The target is the YlxR domain-containing protein from Nesterenkonia.

Target sequence: MVPVRTCVGCRRRVEQGDVVRLALAPEAAEPDVDRSPGRRREASQPGRVVVDAAGRMPGRGAWIHPEQECFDTAVRRKAFSRAFRRPVSVESLSFDDVEAAARSRRRS

Starting binder sequence: QDEDLYYKEIVYKLSEDVMVFFDYAYNGIIEVNILIGGKKSYEYYFYATEDVKKKVKEIVKEILQ

Modelled complex:
């Protein structure tokens, strides 16, 4: 089964195979947490966005085409924070990382 | 994947700096995230049977005062 995902850059809905998953690094990833009503959680430290090439990292993901224009648009419009619902940092995320992940998937 | 747990989302942009996300989970829980200035966020969980919009309005007021 191939899920449909929305690219955070161009906002088009596409098959999951066409886009690369991004996730938050373990120090900022959402834990398996009690989602019982009444809980309040705060996040003031930016989560570090990384490529999740295998698609196995836990938590909320974001998806993006391995295309420079989609990457630049997402950065310019701050689409990553919107996608993750929290402050994030993309200082350690490069387009080259996204493109490399797309190439790795084709080797499988 | 955790993102497959939700069937609907509603997003409100209350101002240039304040966004509120309602994510509806299949298990009858609504996850609400409030993002302020891209620097702070607050996460709450509600039963879908609650008056979630009213509760969130009060929370937002308290956060922004």
């Amino acid at each position: 089964m191939v899920p449909v995902r929305t690219c955070v850059g161009c906002r088009r809905r596409v098959e999951q195979g066409d886009v690369v998953r991004l996730a938050l690094a373990p120090e900022a990833a959402e834990p398996d947490v009690d989602r019982s009503p009444g809980r309040r959680r705060e996040a003031s430290q930016p989560g570090r966005v990384v490529v999740d090439a295998a698609g196995r990292m836990p938590g909320r993901g974001a998806w993006i085409h391995p295309e420079q224009e989609c990457f630049d648009t997402a950065v310019r419009r701050k689409a990553f924070s919107r996608a993750f619902r929290r402050p994030v940092s993309v200082e350690s995320l490069s387009f080259d990382d996204v493109e490399a992940a797309a190439r790795s998937r084709r080797r499988s | 994947q955790d993102e497959d747990l939700y069937y609907k989302e509603i997003v409100y942009k209350l101002s240039e700096d304040v966004m509120v996300f309602f994510d509806y989970a299949y298990n009858g829980i609504i996850e609400v995230n409030i993002l302020i200035g891209g620097k702070k966020s607050y996460e709450y969980y509600f039963y879908a049977t609650e008056d979630v919009k009213k509760k969130v309005k009060e929370i937002v007021k308290e956060i922004l005062q």

All structures and binding outcomes described here are computed predictions, not measurements.

The first trial changes Met19 to Leu in the binder's second strand, where the methionine rests against the target's Arg82. In the prediction, the change appears to be neutral for binding. Leucine only grazes Arg82, which suggests that close packing at this position adds little. The starting design remains the current lead.

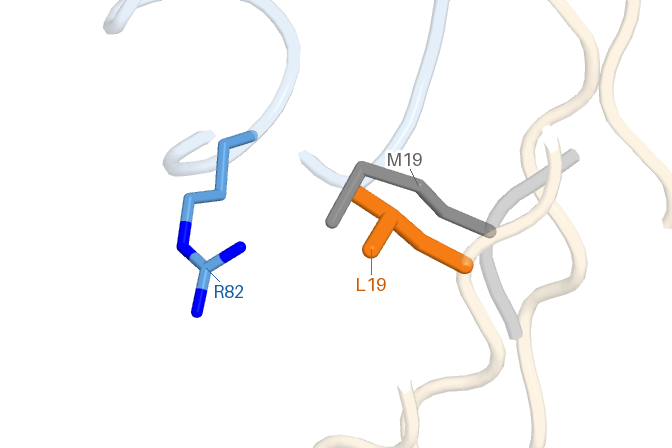
Met19 to Leu beside the target's Arg82, with the old side chain in gray, the new one in orange and target residues in blue. The close-ups each come from a single predicted structure, whose polar contacts are dashed; some don't hold up in repeat predictions, and the text doesn't count them.

The second trial changes Tyr6 to Asn in a binder loop, where the tyrosine just brushes the target's Arg60. This variant is predicted to bind less tightly than the current lead. Asparagine makes no lasting contact with the target, and the salt bridge from binder Glu3 to target Arg21 disappears. The ring may help position the surrounding loop despite touching so little itself.

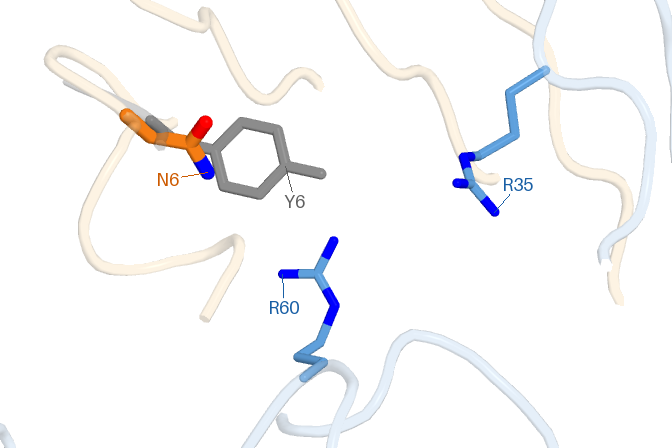
Tyr6 to Asn, with the target's Arg35 and Arg60.

The third trial changes Tyr45 to Phe in the binder's fourth strand. The tyrosine lies against target Arg35 and shares a backbone hydrogen bond with target Gly38. Calculations indicate that the change is neutral toward complex formation, and it is not kept. Phenylalanine preserves both contacts, so the tyrosine's hydroxyl seems dispensable.

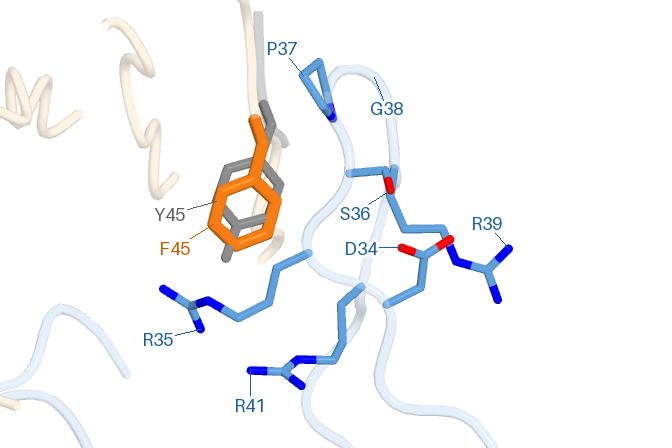
Tyr45 to Phe, with target residues including Arg35, Pro37 and Gly38.

The fourth trial changes Phe21 to Lys in the binder's second strand, where the ring packs against the target's Arg82 and Arg85. Binding is expected to fall sharply relative to the current lead. The variant cannot be placed on the target with confidence, so its contacts are unknown. An aromatic ring can lie flat against arginine, and replacing it with a positive charge probably trades that packing for repulsion.

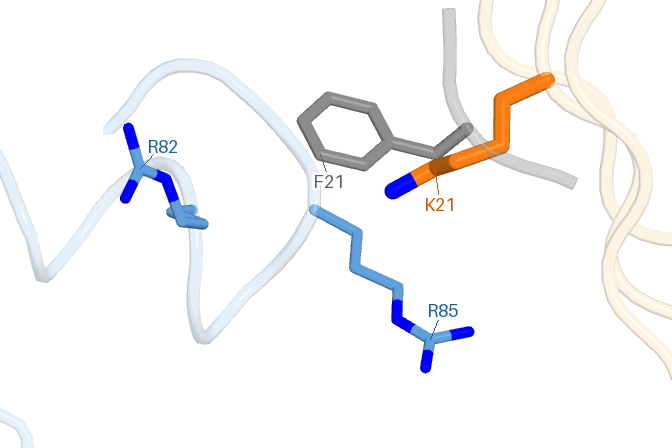
Phe21 to Lys, with the target's Arg82 and Arg85.

The fifth trial changes Ser41 to Val in the binder's fourth strand. The serine pairs backbone to backbone with target Ala43 and sits against target Arg86. The binder carrying valine underperforms the current lead in predicted binding. No reliable arrangement of the complex emerges. Valine usually suits a strand, so one possibility is that its branched side chain is too bulky for this spot.

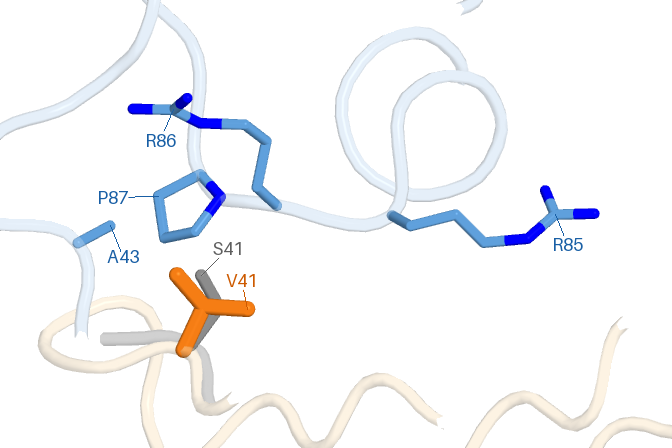
Ser41 to Val, with the target's Ala43, Arg85, Arg86 and Pro87.

The sixth trial changes Asp23 to Met in the binder's second strand, where the aspartate forms salt bridges with the target's Arg60 and Arg85. As modelled, the change appears to compromise binding severely. The variant's position on the target is too uncertain to assign contacts. The likely cost is the negative charge, since methionine cannot form either salt bridge.

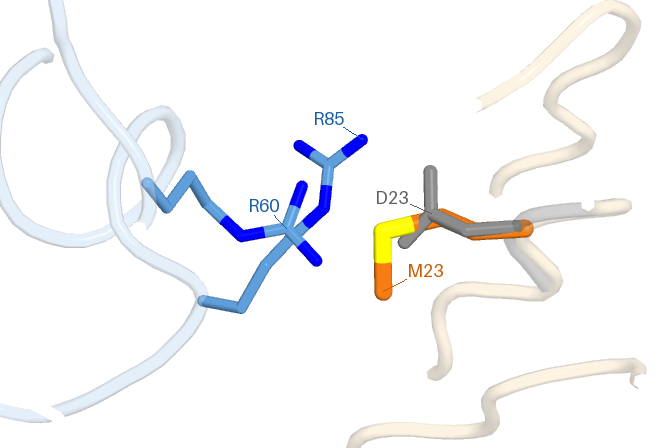
Asp23 to Met, with the variant laid onto the earlier design's pose beside the target's Arg60 and Arg85.

The seventh trial changes Gly37 to Ile in a binder loop, where the glycine has no consistent contact with the target. This variant is predicted to bind far more tightly and becomes the current lead. The contacts do not explain the gain: isoleucine has no steady partner either, binder Glu3 loses its salt bridge to target Arg21, and binder Leu35 stops packing against target Ser81 and Pro87. Replacing a flexible glycine may stiffen the connection between the third and fourth strands.

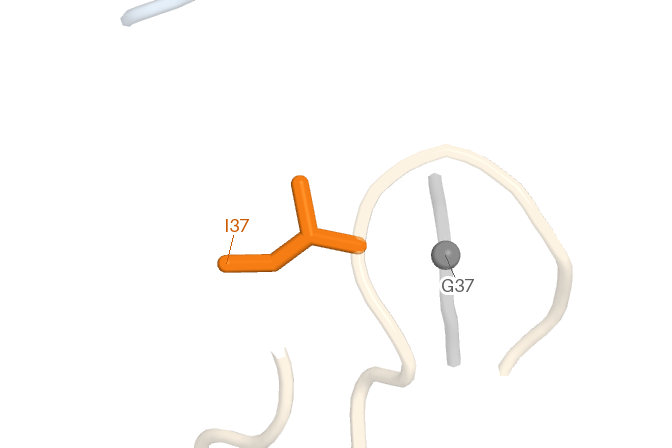
Gly37 to Ile, with no target residue near enough to be drawn.

The eighth trial changes Lys39 to Arg in the binder's fourth strand, where the lysine lightly touches the target's Ser44 and Pro87. Calculations indicate little effect on complex formation, and the current lead stands. Arginine makes the same glancing contacts, as might be expected when one long, positive side chain replaces another at the edge of an interface.

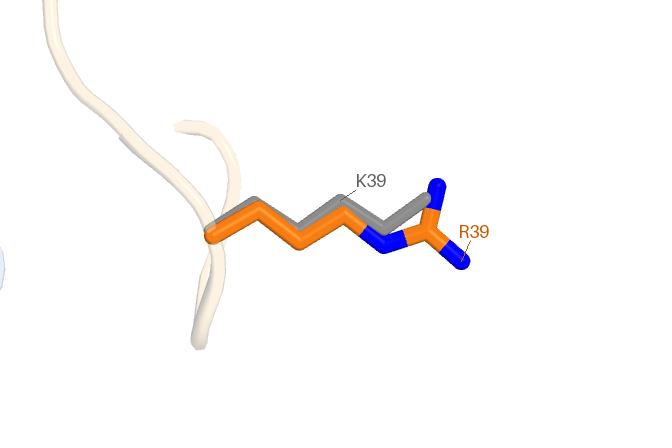
Lys39 to Arg, with no target residue close enough to appear.

The ninth trial changes Lys40 to Trp, one step along the same strand, where the lysine leans on the target's Ser44. Binding is expected to decrease relative to the current lead. Tryptophan also packs against Ser44, so the contacts leave the loss unexplained. The lysine's charge or flexibility may suit this position better than a large, rigid ring.

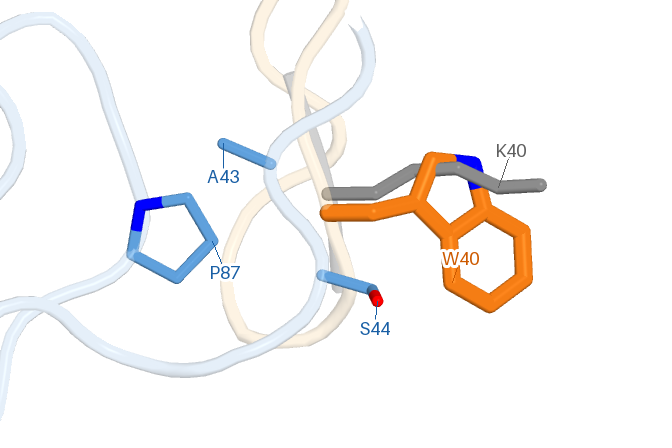
Lys40 to Trp, with the target's Ala43, Ser44 and Pro87.

The tenth trial changes Lys39 to Trp, returning to the binder lysine that skims the target's Ser44 and Pro87. This binder outperforms the current lead in predicted binding and replaces it, carrying both Ile37 and Trp39. Tryptophan only brushes target Ala43, Ser44 and Pro87. Elsewhere, binder Asp2 gains a salt bridge to target Arg35, while binder Glu3 regains its bridge to target Arg21 and hydrogen bonds to the backbone of target Gly61. The benefit may therefore be indirect, through better seating of the binder's N-terminal loop.

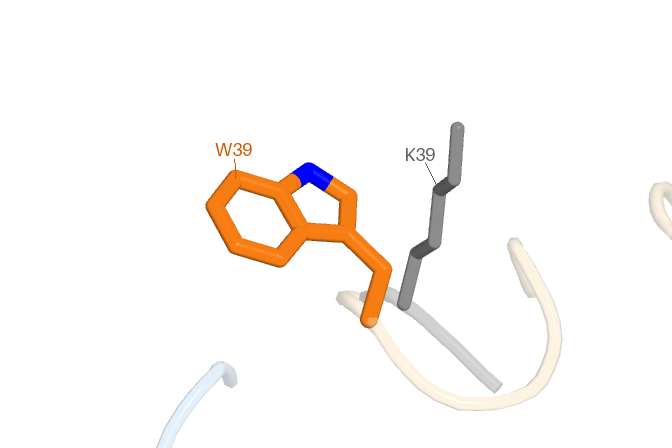
Lys39 to Trp, with no target residue near enough to be shown.

The eleventh trial changes Phe46 to Trp in the binder's fourth strand, where the phenylalanine makes only slight contact with the target's Pro37. In the prediction, the change appears to weaken binding greatly. Tryptophan touches Pro37 just as lightly, but binder Asp2 loses its contacts with target Arg35 and Gly59, and binder Glu3 loses its bridge to target Arg21. The larger ring may shift the binder's packing enough to displace that loop.

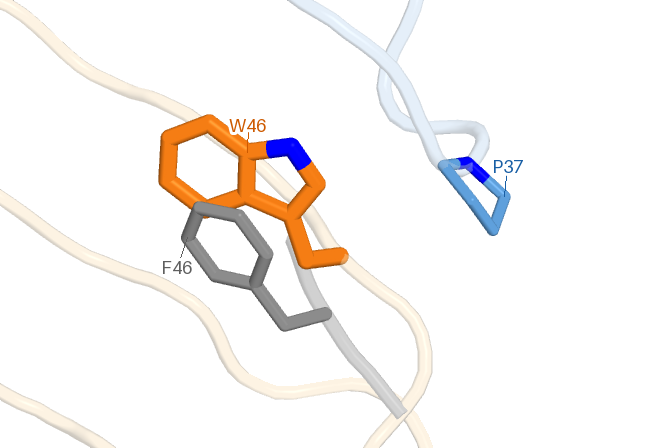
Phe46 to Trp, with the target's Pro37.

The twelfth trial changes Glu43 to Gln in the binder's fourth strand. The glutamate engages target Arg41 through a backbone hydrogen bond, packing and a salt bridge. The variant is predicted to bind about as tightly as the current lead and is not kept. Glutamine retains the backbone bond and packing but not the salt bridge, and binder Leu5 comes away from target Arg35. Strand pairing seems to matter more than charge here.

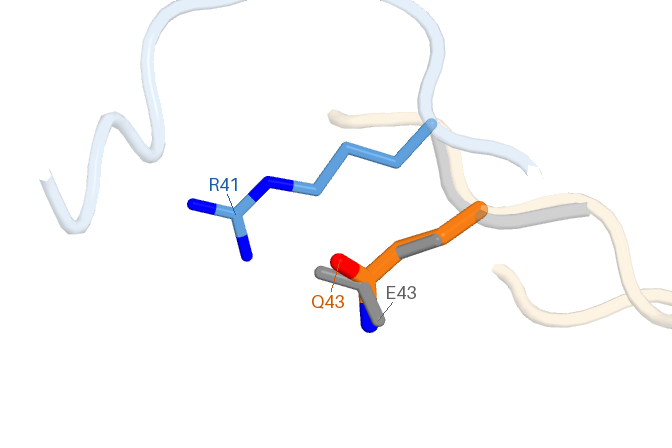
Glu43 to Gln, with the target's Arg41.

The thirteenth trial changes Tyr47 to Asp, further along that strand, where the tyrosine rests on the target's Pro37. Calculations indicate that the change neither favors nor disfavors the complex, so the current lead stays. Aspartate still packs against Pro37, which suggests that this contact does not need an aromatic ring.

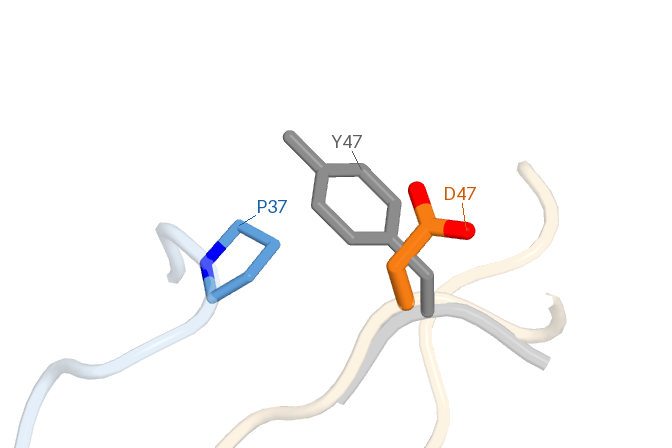
Tyr47 to Asp, with the target's Pro37.

The fourteenth trial changes Glu31 to Lys in the binder's third strand, where the glutamate forms a salt bridge with the target's Arg60. Binding is expected to drop far below that of the current lead. Lysine puts a positive charge beside Arg60, probably turning attraction into repulsion. The binder's Glu3, Leu5 and Phe21 also lose their packing against the target's Gly61, Arg35 and Arg82, respectively.

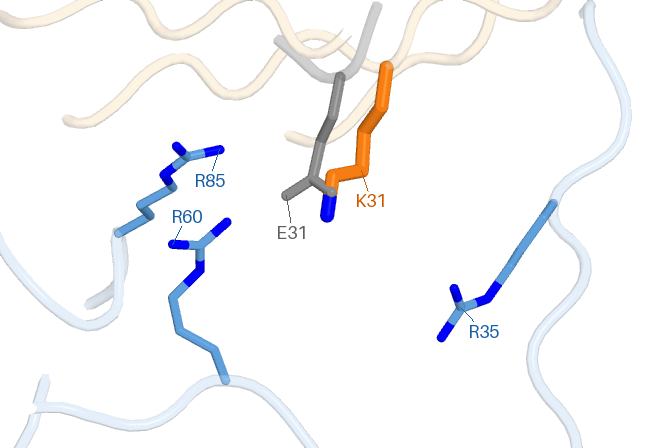
Glu31 to Lys, with the target's Arg35, Arg60 and Arg85.

The fifteenth trial changes Glu9 to Trp in the binder's first strand, where the glutamate is salt-bridged to the target's Arg85. This binder falls far short of the current lead in predicted binding. Tryptophan scarcely reaches Arg85, and the N-terminal loop changes partners. Binder Asp2 leaves target Arg35 and Gly59 for the backbone of target Gly61, binder Glu3 loses its bridge to target Arg21, and binder Tyr6 packs against and hydrogen bonds to target Arg60. The new contacts apparently cannot make up for the lost charge pairs.

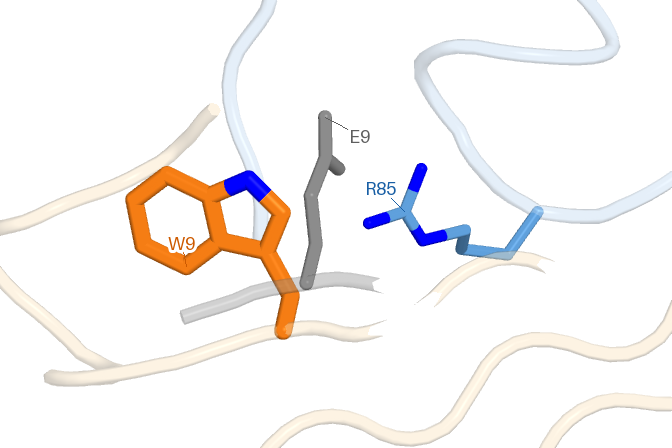
Glu9 to Trp, with the target's Arg85.

The sixteenth trial changes Glu31 to Arg, again replacing the binder glutamate that pairs with the target's Arg60. As modelled, the change appears to impair binding heavily. The new arginine sits near two like charges, target Arg60 and Arg85. Binder Asp2 moves from target Arg35 and Gly59 to Arg60, binder Gln1 bonds to the backbone of target Met57, and binder Glu3 loses its bridge to target Arg21. Since lysine fares similarly, positive charge is the likely problem.

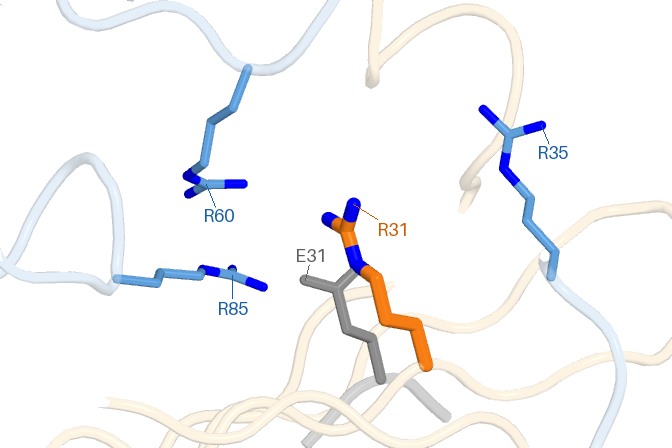
Glu31 to Arg, with the target's Arg35, Arg60 and Arg85.

The seventeenth trial changes Tyr45 to Glu in the binder's fourth strand, where the ring packs against the target's Arg35. Calculations indicate that the change strongly disfavors complex formation. Glutamate makes a backbone hydrogen bond with target Gly38 but neither packs nor pairs with Arg35. Binder Tyr6 settles against target Arg60, while binder Asp2 loses target Arg35 and Gly59, and binder Glu3 loses its hydrogen bond to target Gly61. Given that phenylalanine is tolerated, the ring is probably what counts, perhaps by holding Arg35 in place.

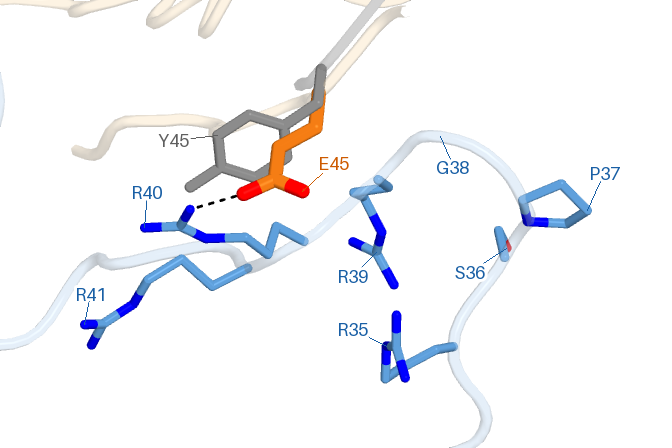
Tyr45 to Glu, with target residues including Arg35, Pro37 and Gly38.

The eighteenth trial changes Glu3 to Ile in the binder's N-terminal loop. On the target, the glutamate forms a salt bridge with Arg21, packs against Gly61, and hydrogen bonds to both Trp63 and the Gly61 backbone. The variant is predicted to bind far less tightly than the current lead. Isoleucine merely grazes target Arg5, and binder Asp2 and Leu5 both lose their contacts with target Arg35. A nonpolar side chain cannot supply the glutamate's polar bonds, which likely loosens the loop.

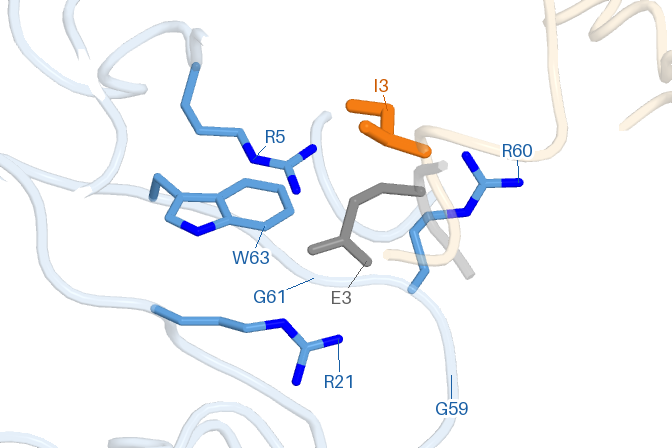
Glu3 to Ile, with target residues including Arg5, Arg21, Gly61 and Trp63.

The nineteenth trial changes Asp4 to Gln in the same loop, where the aspartate forms a salt bridge with the target's Arg5. Binding is expected to decrease steeply relative to the current lead. Glutamine finds no stable partner, binder Asp2 loses its bridge to target Arg35, and binder Glu3 loses its bonds to target Arg21 and Gly61. The loop's acidic residues seem to hold one another in position.

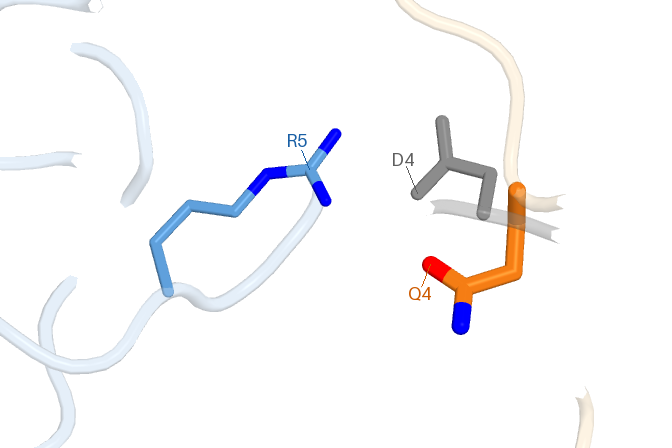
Asp4 to Gln, with the target's Arg5.

The best design overall is the variant from the tenth trial, which carries Gly37 to Ile and Lys39 to Trp. It is predicted to bind far better than the starting design, and its interface is modelled with confidence.

Final binder sequence: QDEDLYYKEIVYKLSEDVMVFFDYAYNGIIEVNILIIGWKSYEYYFYATEDVKKKVKEIVKEILQ

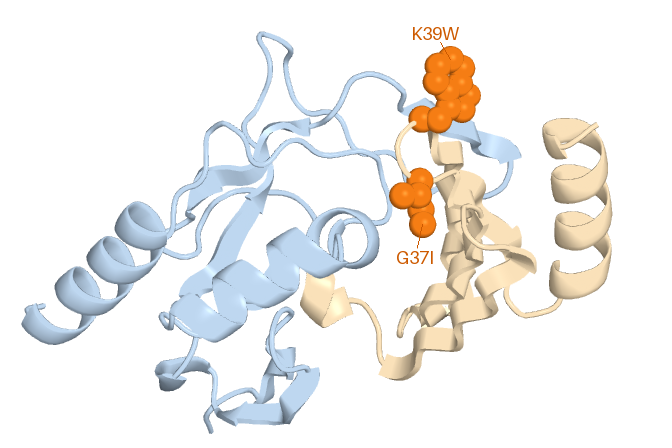
The whole final complex, with the target in pale blue, the binder in pale orange and the side chains that differ from the start as orange spheres.

The predictions favor a binder that meets this arginine-rich target with well-placed negative charges. In the sheet, binder Glu9, Asp23 and Glu31 together engage target Arg60 and Arg85. In the N-terminal loop, binder Asp2, Glu3 and Asp4 pair with target Arg35, Arg21 and Arg5, respectively. Aromatic rings are favored where they lie against arginines: binder Phe21 on target Arg82 and Arg85, and Tyr or Phe at binder position 45 on target Arg35.

The binder's fourth strand pairs with the target's backbone through Ser41 and Glu43, with serine preferred to valine at 41 and charge apparently optional at 43. Nearby, the predictions favor Ile at 37 and Trp at 39, though neither makes much direct contact, and Lys over Trp at 40. Leu at binder position 19 and Asp at 47 are tolerated. The changes to avoid, as predicted, are a positive charge at binder position 21 or 31, loss of the acid at 3, 4, 9 or 23, loss of the ring at 6 or 45, and a larger ring at 46.